Substitutions in a minibinder against a bacterial LuxR-type domain

The binder covered a surface of a bacterial HTH luxR-type domain-containing protein made up of its N-terminal helix, the proline-rich loop that follows, and a patch around the end of a later helix.

Target sequence: MSPEIARKVVELFRRNPPPVPLEEALTQQEIHLLRLIAEGCSYQVAGDQLKISINTVRNYIRNIYEKLQVHTKSAAVSKAMRAGLLRL

Starting binder, 93 residues: SLGISAKVFYKDGTTESLTGDELLEILNKIPKDLVDDVYERVKGRMPNISELQLKAMIALLVVAVETGKIKKIIFQYEDKNGREWVFIVDINQ

Predicted structure:
């Protein structure tokens, strides 16, 4: 029996934010970027419209893909549409 | 399928994606009394999660605490209504 391990695991649930619906997991900026990409904007064009660097765009895309647990643009767009994050 | 998955971020910078079936394999290796103890203490904190989904999640968190090699896990689970939930766990802080 490992009471210390149980205590540490219980603490992980307590100190981390509770689960959120997937549609609330992306920031408004991340949603906006995903919409631009879904509409066919290049990363450069999307960055220009959001007034952020292309490196920041790439970081946002990585975060979006991690949060949605997808690996492609088409999967990201499809999952975001099913979750109500995008309306195209 | 179990309707849960996890993305594991290791301290060495590598990542791993685990399916529900892989999480169940991990659960089978964790002492049942340990999983049940944690489950009873946290079951009221998780929106619309099934017992088996939560126990699979607990099992991976036990591994994270025991090994000390994981810095973050992103869980995603689907509830009975088809709604998807995201739980982000920072292991060290």
């Amino acid at each position: 029996m490992s009471p210390e391990i149980a205590r540490k695991v219980v603490e992980l649930f307590r100190r981390n934010p509770p689960p959120v619906p997937l549609e609330e997991a992306l920031t408004q900026q991340e949603i906006h970027l995903l919409r631009l990409i879904a509409e066919g904007c290049s990363y450069q064009v999307a960055g220009d419209q959001l007034k952020i660097s292309i490196n920041t765009v790439r970081n946002y895309i990585r975060n979006i893909y991690e949060k949605l647990q997808v690996h492609t643009k088409s999967a990201a767009v499809s999952k975001a549409m099913r979750a109500g994050l995008l309306r195209l | 399928s179990l309707g849960i998955s996890a993305k594991v971020f290791y301290k060495d910078g590598t990542t791993e994606s685990l399916t529900g079936d892989e999480l169940l394999e991990i659960l089978n290796k964790i002492p049942k009394d340990l999983v049940d103890d944690v489950y009873e203490r946290v079951k009221g904190r998780m929106p619309n999660i099934s017992e088996l989904q939560l126990k699979a999640m607990i099992a991976l968190l036990v591994v994270a605490v025991e090994t000390g090699k994981i810095k973050k896990i992103i869980f995603q689970y689907e509830d009975k209504n088809g709604r998807e939930w995201v739980f982000i766990v920072d292991i060290n802080q």

The binder's second and third helices lay against the target's first helix, surrounding Phe13. Its fourth strand paired with the backbone of target Val20 and Leu22, while its first and third strands met target Glu66 and Gln69. All structures and binding effects here were computed, and none has been tested in an experiment. Each candidate was made from, and compared with, the best design so far.

The first candidate carried K7F in the binder's first strand, where the lysine only grazed target Glu66 and Gln69. Predicted binding was essentially unchanged, and the starting design stayed. The phenylalanine just brushed Gln69, apparently trading one marginal contact for another.

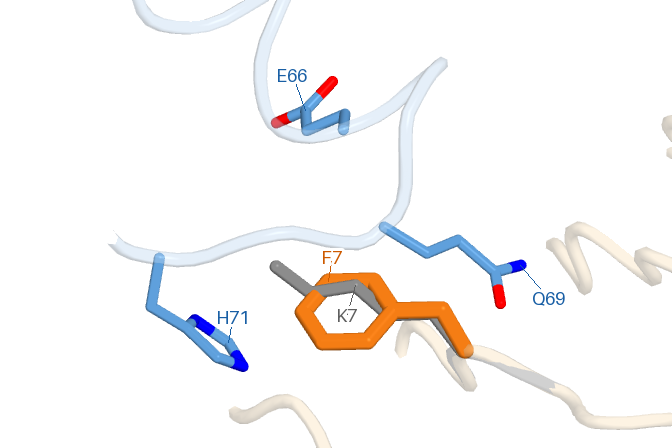
K7F beside target Glu66, Gln69 and His71, with the old side chain in gray, the new one in orange and target residues in blue. Dashes in these pictures mark polar contacts in a single prediction; the description keeps to bonds found in a majority of the models.

P47L, in a binder loop, came with Y77L in the third strand. Both original residues rested on target Pro19. The candidate was predicted to bind about as well and was not kept. Neither leucine held a steady contact, so the original packing may have been dispensable, or its loss offset by a new salt bridge from binder Lys72 to target Glu66.

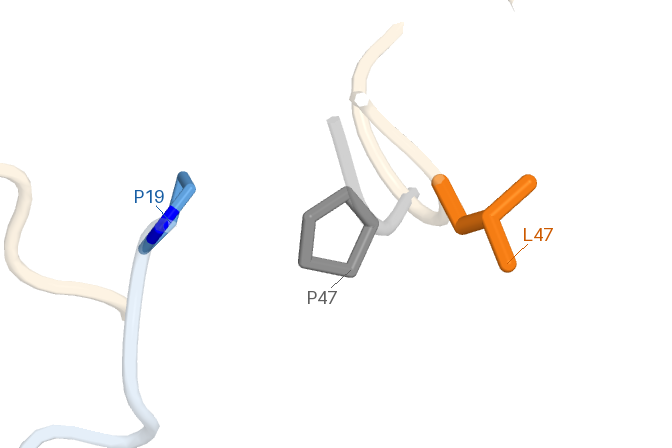
P47L near target Pro19.

The next candidate combined Q76L in the third strand with F87Y in the fourth. The glutamine had lain against target Gln69 and hydrogen-bonded to Lys79, and the phenylalanine had touched target Phe13, Pro18 and Pro19. This pair was expected to enhance affinity and became the best design so far. Leu76 gave up the hydrogen bond but added packing on target Leu68, while Tyr87 kept the same partners. The backbone of binder Ala6 also bonded to target Gln69. Leucine meeting leucine was a plausible source of the gain, though neither substitution was tested alone.

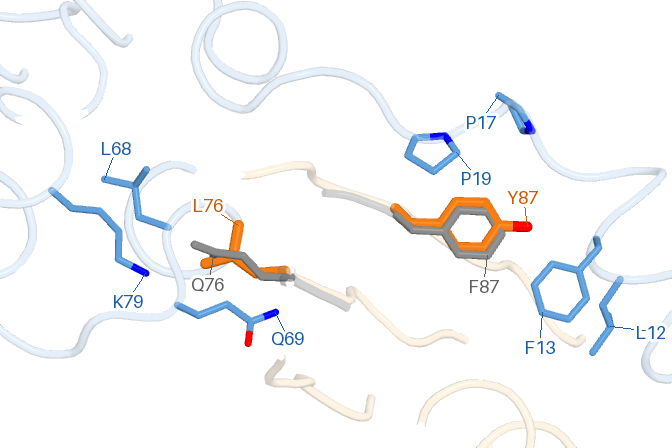
F87Y and Q76L among target Leu12, Phe13, Pro17, Pro19, Leu68, Gln69 and Lys79.

K7F was then tried on this background, where the lysine still barely reached target Glu66 and Gln69. Predicted binding was weaker, so the lysine stayed. Phe7 found no stable partner, binder Ser5 and Ala6 lost their hydrogen bonds to target Gln69, and binder Phe9 left target Glu66. The ring seemed to unsettle the first strand in this setting.

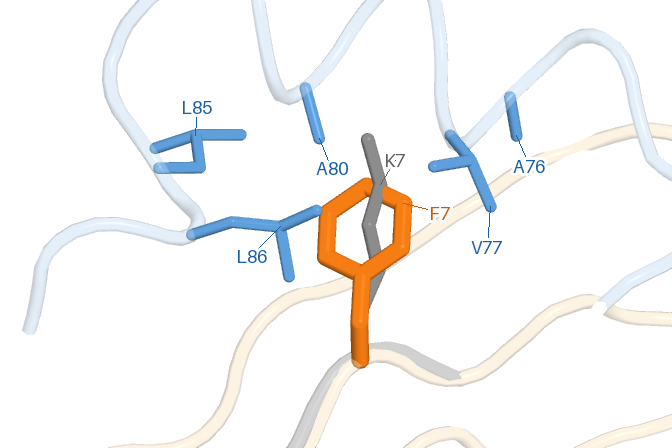
K7F, with the old binder laid onto the new pose, shown with target Ala76, Val77, Ala80, Leu85 and Leu86.

I74M and V86S altered the third and fourth strands. Binder Ile74 had made a backbone hydrogen bond to target Gln69, while Val86 had paired with target Val20 and leaned on Leu22 and Ala25. Little change in affinity was expected, and neither was retained. The backbone bonds survived. Methionine added contact with target Glu66 and Lys67, perhaps balancing the packing that the small serine lost.

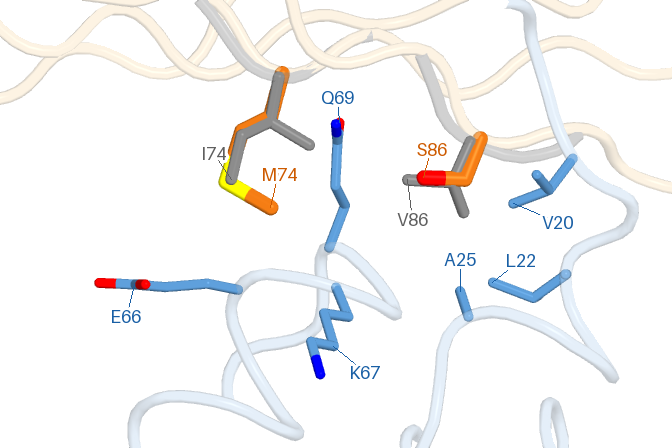
V86S and I74M with target Val20, Leu22, Ala25, Glu66, Lys67 and Gln69.

Another candidate joined M57A and E66D in the third helix with I74V and E84P in the strands. Binder Met57 had touched target Phe13, binder Glu66 had touched target Ile5, and Ile74 had its backbone bond to target Gln69. Binder Glu84 had paired with target Leu22 and formed a salt bridge with Lys79. The candidate was predicted to bind worse and was set aside. Asp66 kept its contact and Val74 reached target Glu66, but Ala57 no longer met Phe13, and Pro84 exchanged Lys79 for target Ala83. Thinner packing around Phe13 or proline's constraint on the strand could have contributed.

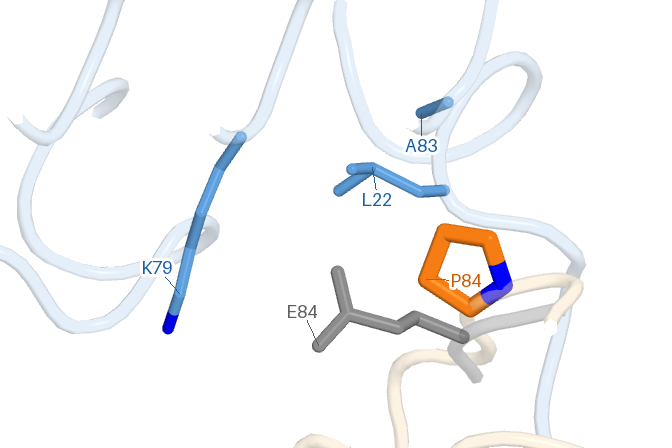
E84P with target Leu22, Lys79 and Ala83.

L54I, I74E, R83H and E84Q followed. In the third helix, binder Leu54 had packed against target Phe13. Ile74 and Glu84 had the contacts just described, and binder Arg83 had rested on target Pro21 with a salt bridge to Glu23. These substitutions were expected to reduce affinity and were dropped. Ile54 still touched Phe13, but His83 and Gln84 formed no salt bridges, and Glu74 sat close to target Glu66. Repulsion between the glutamates probably added to the cost of the lost contacts.

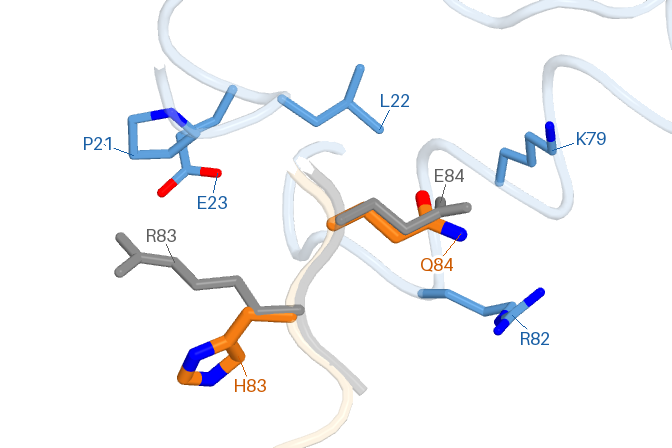
E84Q and R83H with target Pro21, Leu22, Glu23, Lys79 and Arg82.

The next candidate carried K7F, T15V, I74T and D90N. Binder Lys7 had skimmed target Glu66 and Gln69, and Thr15, in the second strand, had no lasting contact. Ile74 and the fourth strand's Asp90 had made backbone bonds to target Gln69 and Asn16, respectively. Predicted binding was stronger, making this the best design so far. Phe7 now packed against target Glu66, Gln69 and His71. Thr74 kept its backbone bond and also hydrogen-bonded to target Glu66, which gained a salt bridge with binder Lys72. Asn90 added a backbone bond to target Arg15, while Val15 stayed off the interface. Since K7F alone had not helped, the ring may have needed its new neighbors, although no single substitution could be credited.

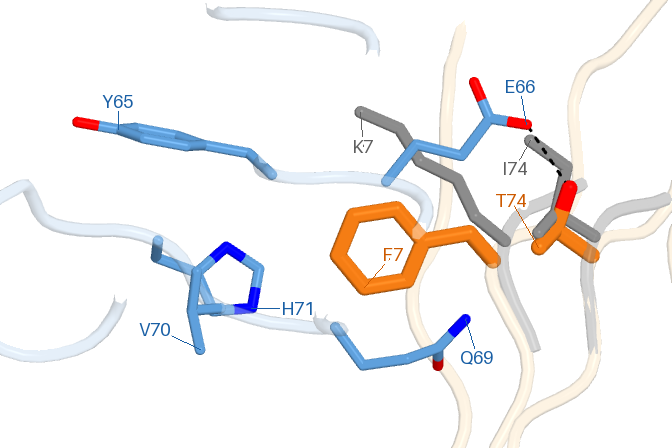
K7F and I74T with target Tyr65, Glu66, Gln69, Val70 and His71.

T74V and E84Q then replaced the binder threonine that bonded to target Glu66 and Gln69 and the glutamate that bridged to target Lys79. The candidate was predicted to bind much worse and was discarded. Valine, similar in shape to threonine but lacking its hydroxyl, lost Glu66 and scarcely reached Gln69. Gln84 held target Leu22 but not Lys79. Both sites had loosened, and their shares of the loss could not be separated.

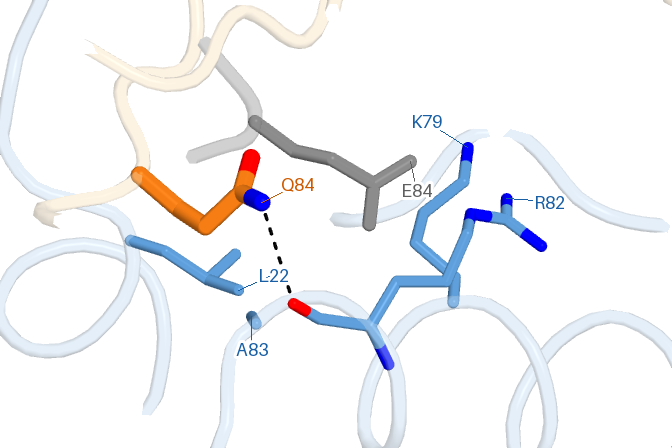
E84Q with target Leu22, Lys79, Arg82 and Ala83.

E84L was tested alone, replacing the same glutamate, which paired with target Leu22, packed on it and bridged to Lys79. It was expected to enhance affinity and was carried forward in the new best design so far. Leu84 kept the Leu22 contacts and lay against Lys79. Elsewhere, the backbone of binder Phe7 bonded to target Gln69, and binder Leu76 touched target Leu68. The salt bridge was evidently replaceable. Lysine has a long hydrocarbon stem, and covering it alongside Leu22 may have been worth more than pairing with its charge.

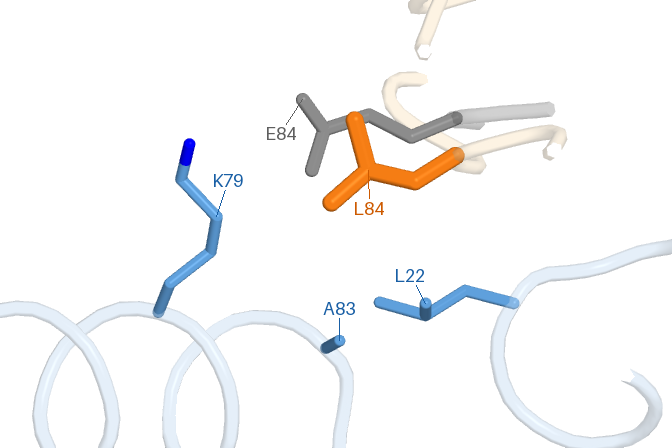
E84L with target Leu22, Lys79 and Ala83.

T19D changed a binder loop residue with no steady target contact, and L76N replaced the leucine lying on target Leu68 and Gln69. Predicted binding was weaker, and both were rejected. Asp19 made no lasting contact either. Asn76 hydrogen-bonded to the backbone of target Lys67 and Leu68 but lost the packing on Leu68, and binder Ser17 lost a bond to target His71. Polar groups must shed water to form such bonds, which may have made them a poor exchange for nonpolar contact.

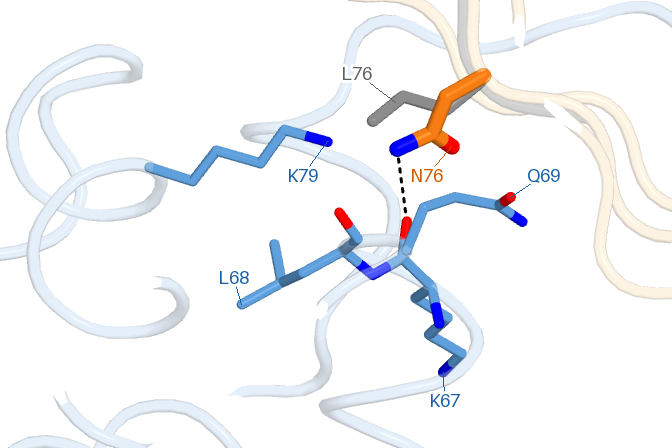
L76N with target Lys67, Leu68, Gln69 and Lys79.

R41A and R45S in the second helix were combined with L76T and L84E. Binder Arg41 had touched target Val10, near the like-charged Arg14, and Arg45 had packed on target Phe13 and Arg14 while bonding to the Phe13 backbone. Leu76 had covered target Leu68 and Gln69, and Leu84 target Leu22 and Lys79. A large reduction in affinity was expected, so none was kept. Ala41 still reached Val10, but Ser45 lost contact. Thr76 traded Leu68 packing for a bond to the target Lys67 backbone, and Glu84 restored the salt bridge. Reversing the favorable E84L probably contributed, along with the other lost packing.

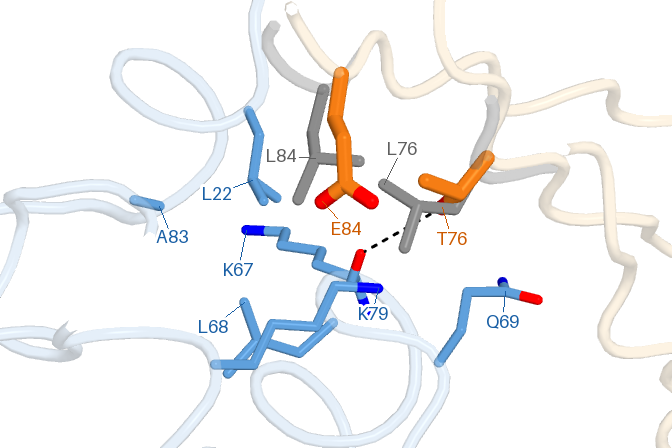
L84E and L76T with target Leu22, Lys67, Leu68, Gln69, Lys79 and Ala83.

A6L and L76Y came next. In the first strand, binder Ala6 had made a backbone bond to target Gln69, and Leu76 had sat on target Leu68 and Gln69. This candidate was predicted to bind far worse and went no further. Tyr76 kept the packing and bonded to the backbone of target Lys67, Leu68 and Gln69. However, binder positions 5, 6 and 7 all lost their bonds to Gln69. Extra bulk at either site may have displaced the first strand.

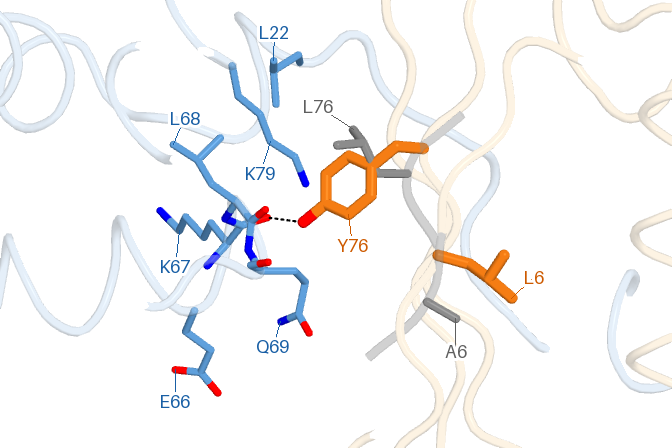
L76Y and A6L with target Leu22, Glu66, Lys67, Leu68, Gln69 and Lys79.

R45K, L54I, E66I and N92S were tried together. Binder Arg45 had engaged target Phe13 and Arg14, Leu54 had touched Phe13, and binder Glu66 had touched target Ile5. Asn92, near the binder's C terminus, had grazed target Arg15. Predicted binding was about the same, and the best design so far stood. Lys45 and Ile54 lost Phe13, with the lysine left near the positive Arg14, while Ile66 and Ser92 kept similar contacts. New packing of binder Leu34 on target Ser2 and Ile5 may have compensated.

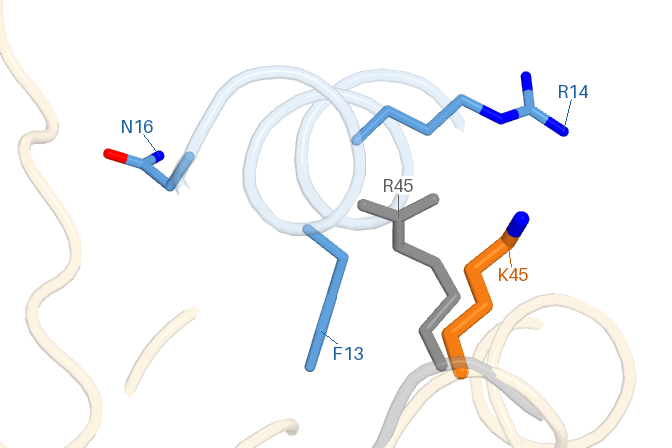
R45K with target Phe13, Arg14 and Asn16.

F7L and Y87W replaced two binder rings. Phe7 had covered target Glu66, Gln69 and His71, with a backbone bond to Gln69, and Tyr87 had met target Phe13, Pro18 and Pro19. The pair was expected to reduce affinity and was not adopted. Trp87 kept its partners, adding target Asn16 and a bond to the Pro17 backbone. Leu7 retained only Glu66, and binder Ser17 lost its bond to His71. The visible losses pointed to position 7, though a cost from tryptophan could not be excluded.

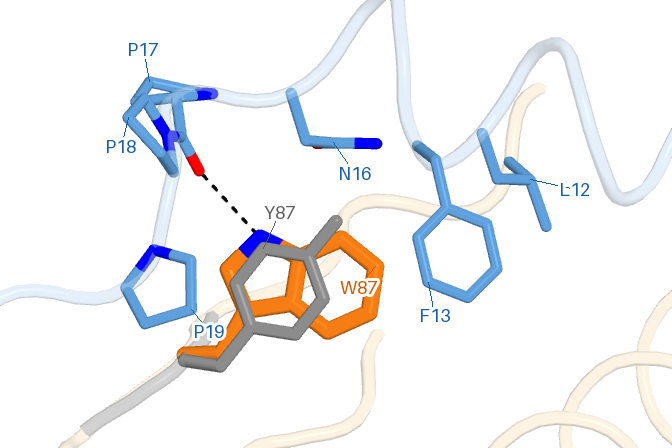
Y87W with target Leu12, Phe13, Asn16, Pro17, Pro18 and Pro19.

F7L was also combined with T74I, Y87F and N90D. Binder Phe7 and Tyr87 had the contacts just given, Thr74 had bonded to target Glu66 and Gln69, and Asn90 to target Asn16. Predicted binding was weaker, and the candidate was not kept. Phe87 and Asp90 preserved those contacts, but Leu7 again touched only Glu66, and Ile74 kept just its backbone bond. Binder Ser17 and Lys72 also lost their links to target His71 and Glu66. The likely cause was the thinning of this whole patch.

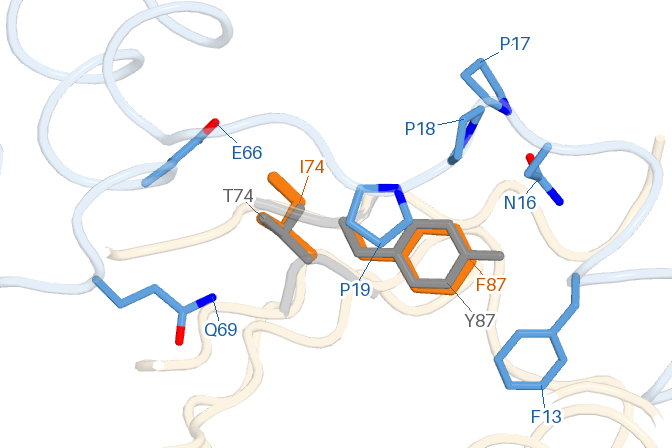
Y87F and T74I with target Phe13, Asn16, Pro17, Pro18, Pro19, Glu66 and Gln69.

The best design overall was the candidate that introduced E84L. It carried K7F, T15V, I74T, Q76L, E84L, F87Y and D90N, and was predicted to bind far better than the start, with a confidently modeled interface.

Final binder: SLGISAFVFYKDGTVESLTGDELLEILNKIPKDLVDDVYERVKGRMPNISELQLKAMIALLVVAVETGKIKKITFLYEDKNGRLWVYIVNINQ

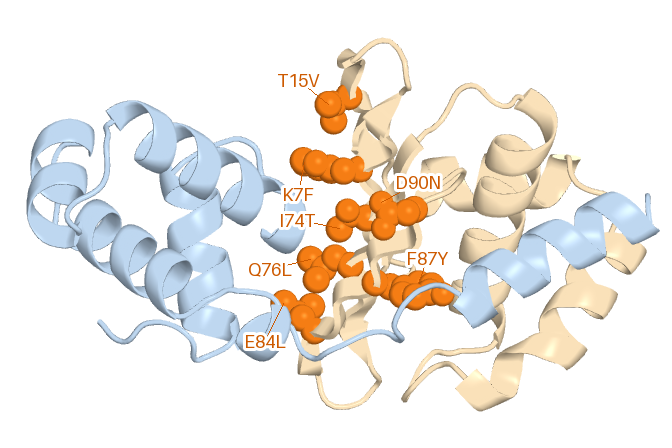
The final complex, with the target in pale blue, the binder in pale orange and side chains that differ from the start as orange spheres.

The predictions favored a binder that kept largely nonpolar helical faces around target Val9, Val10 and Phe13, an aromatic residue at binder position 87, and backbone pairing with target Val20 and Leu22. They favored leucine at binder position 84 against target Leu22 and Lys79, the only gain traced to a single substitution, and leucine at 76 against target Leu68. Around target Glu66, Gln69 and His71, they favored binder Phe7 together with the small, hydrogen-bonding Thr74. Judging mostly from combined substitutions, the things to avoid were an acid at binder position 74, polar residues at 76 or 84, and added bulk that pulled the first strand from target Gln69. Extra hydrogen bonds did not by themselves mean stronger predicted binding.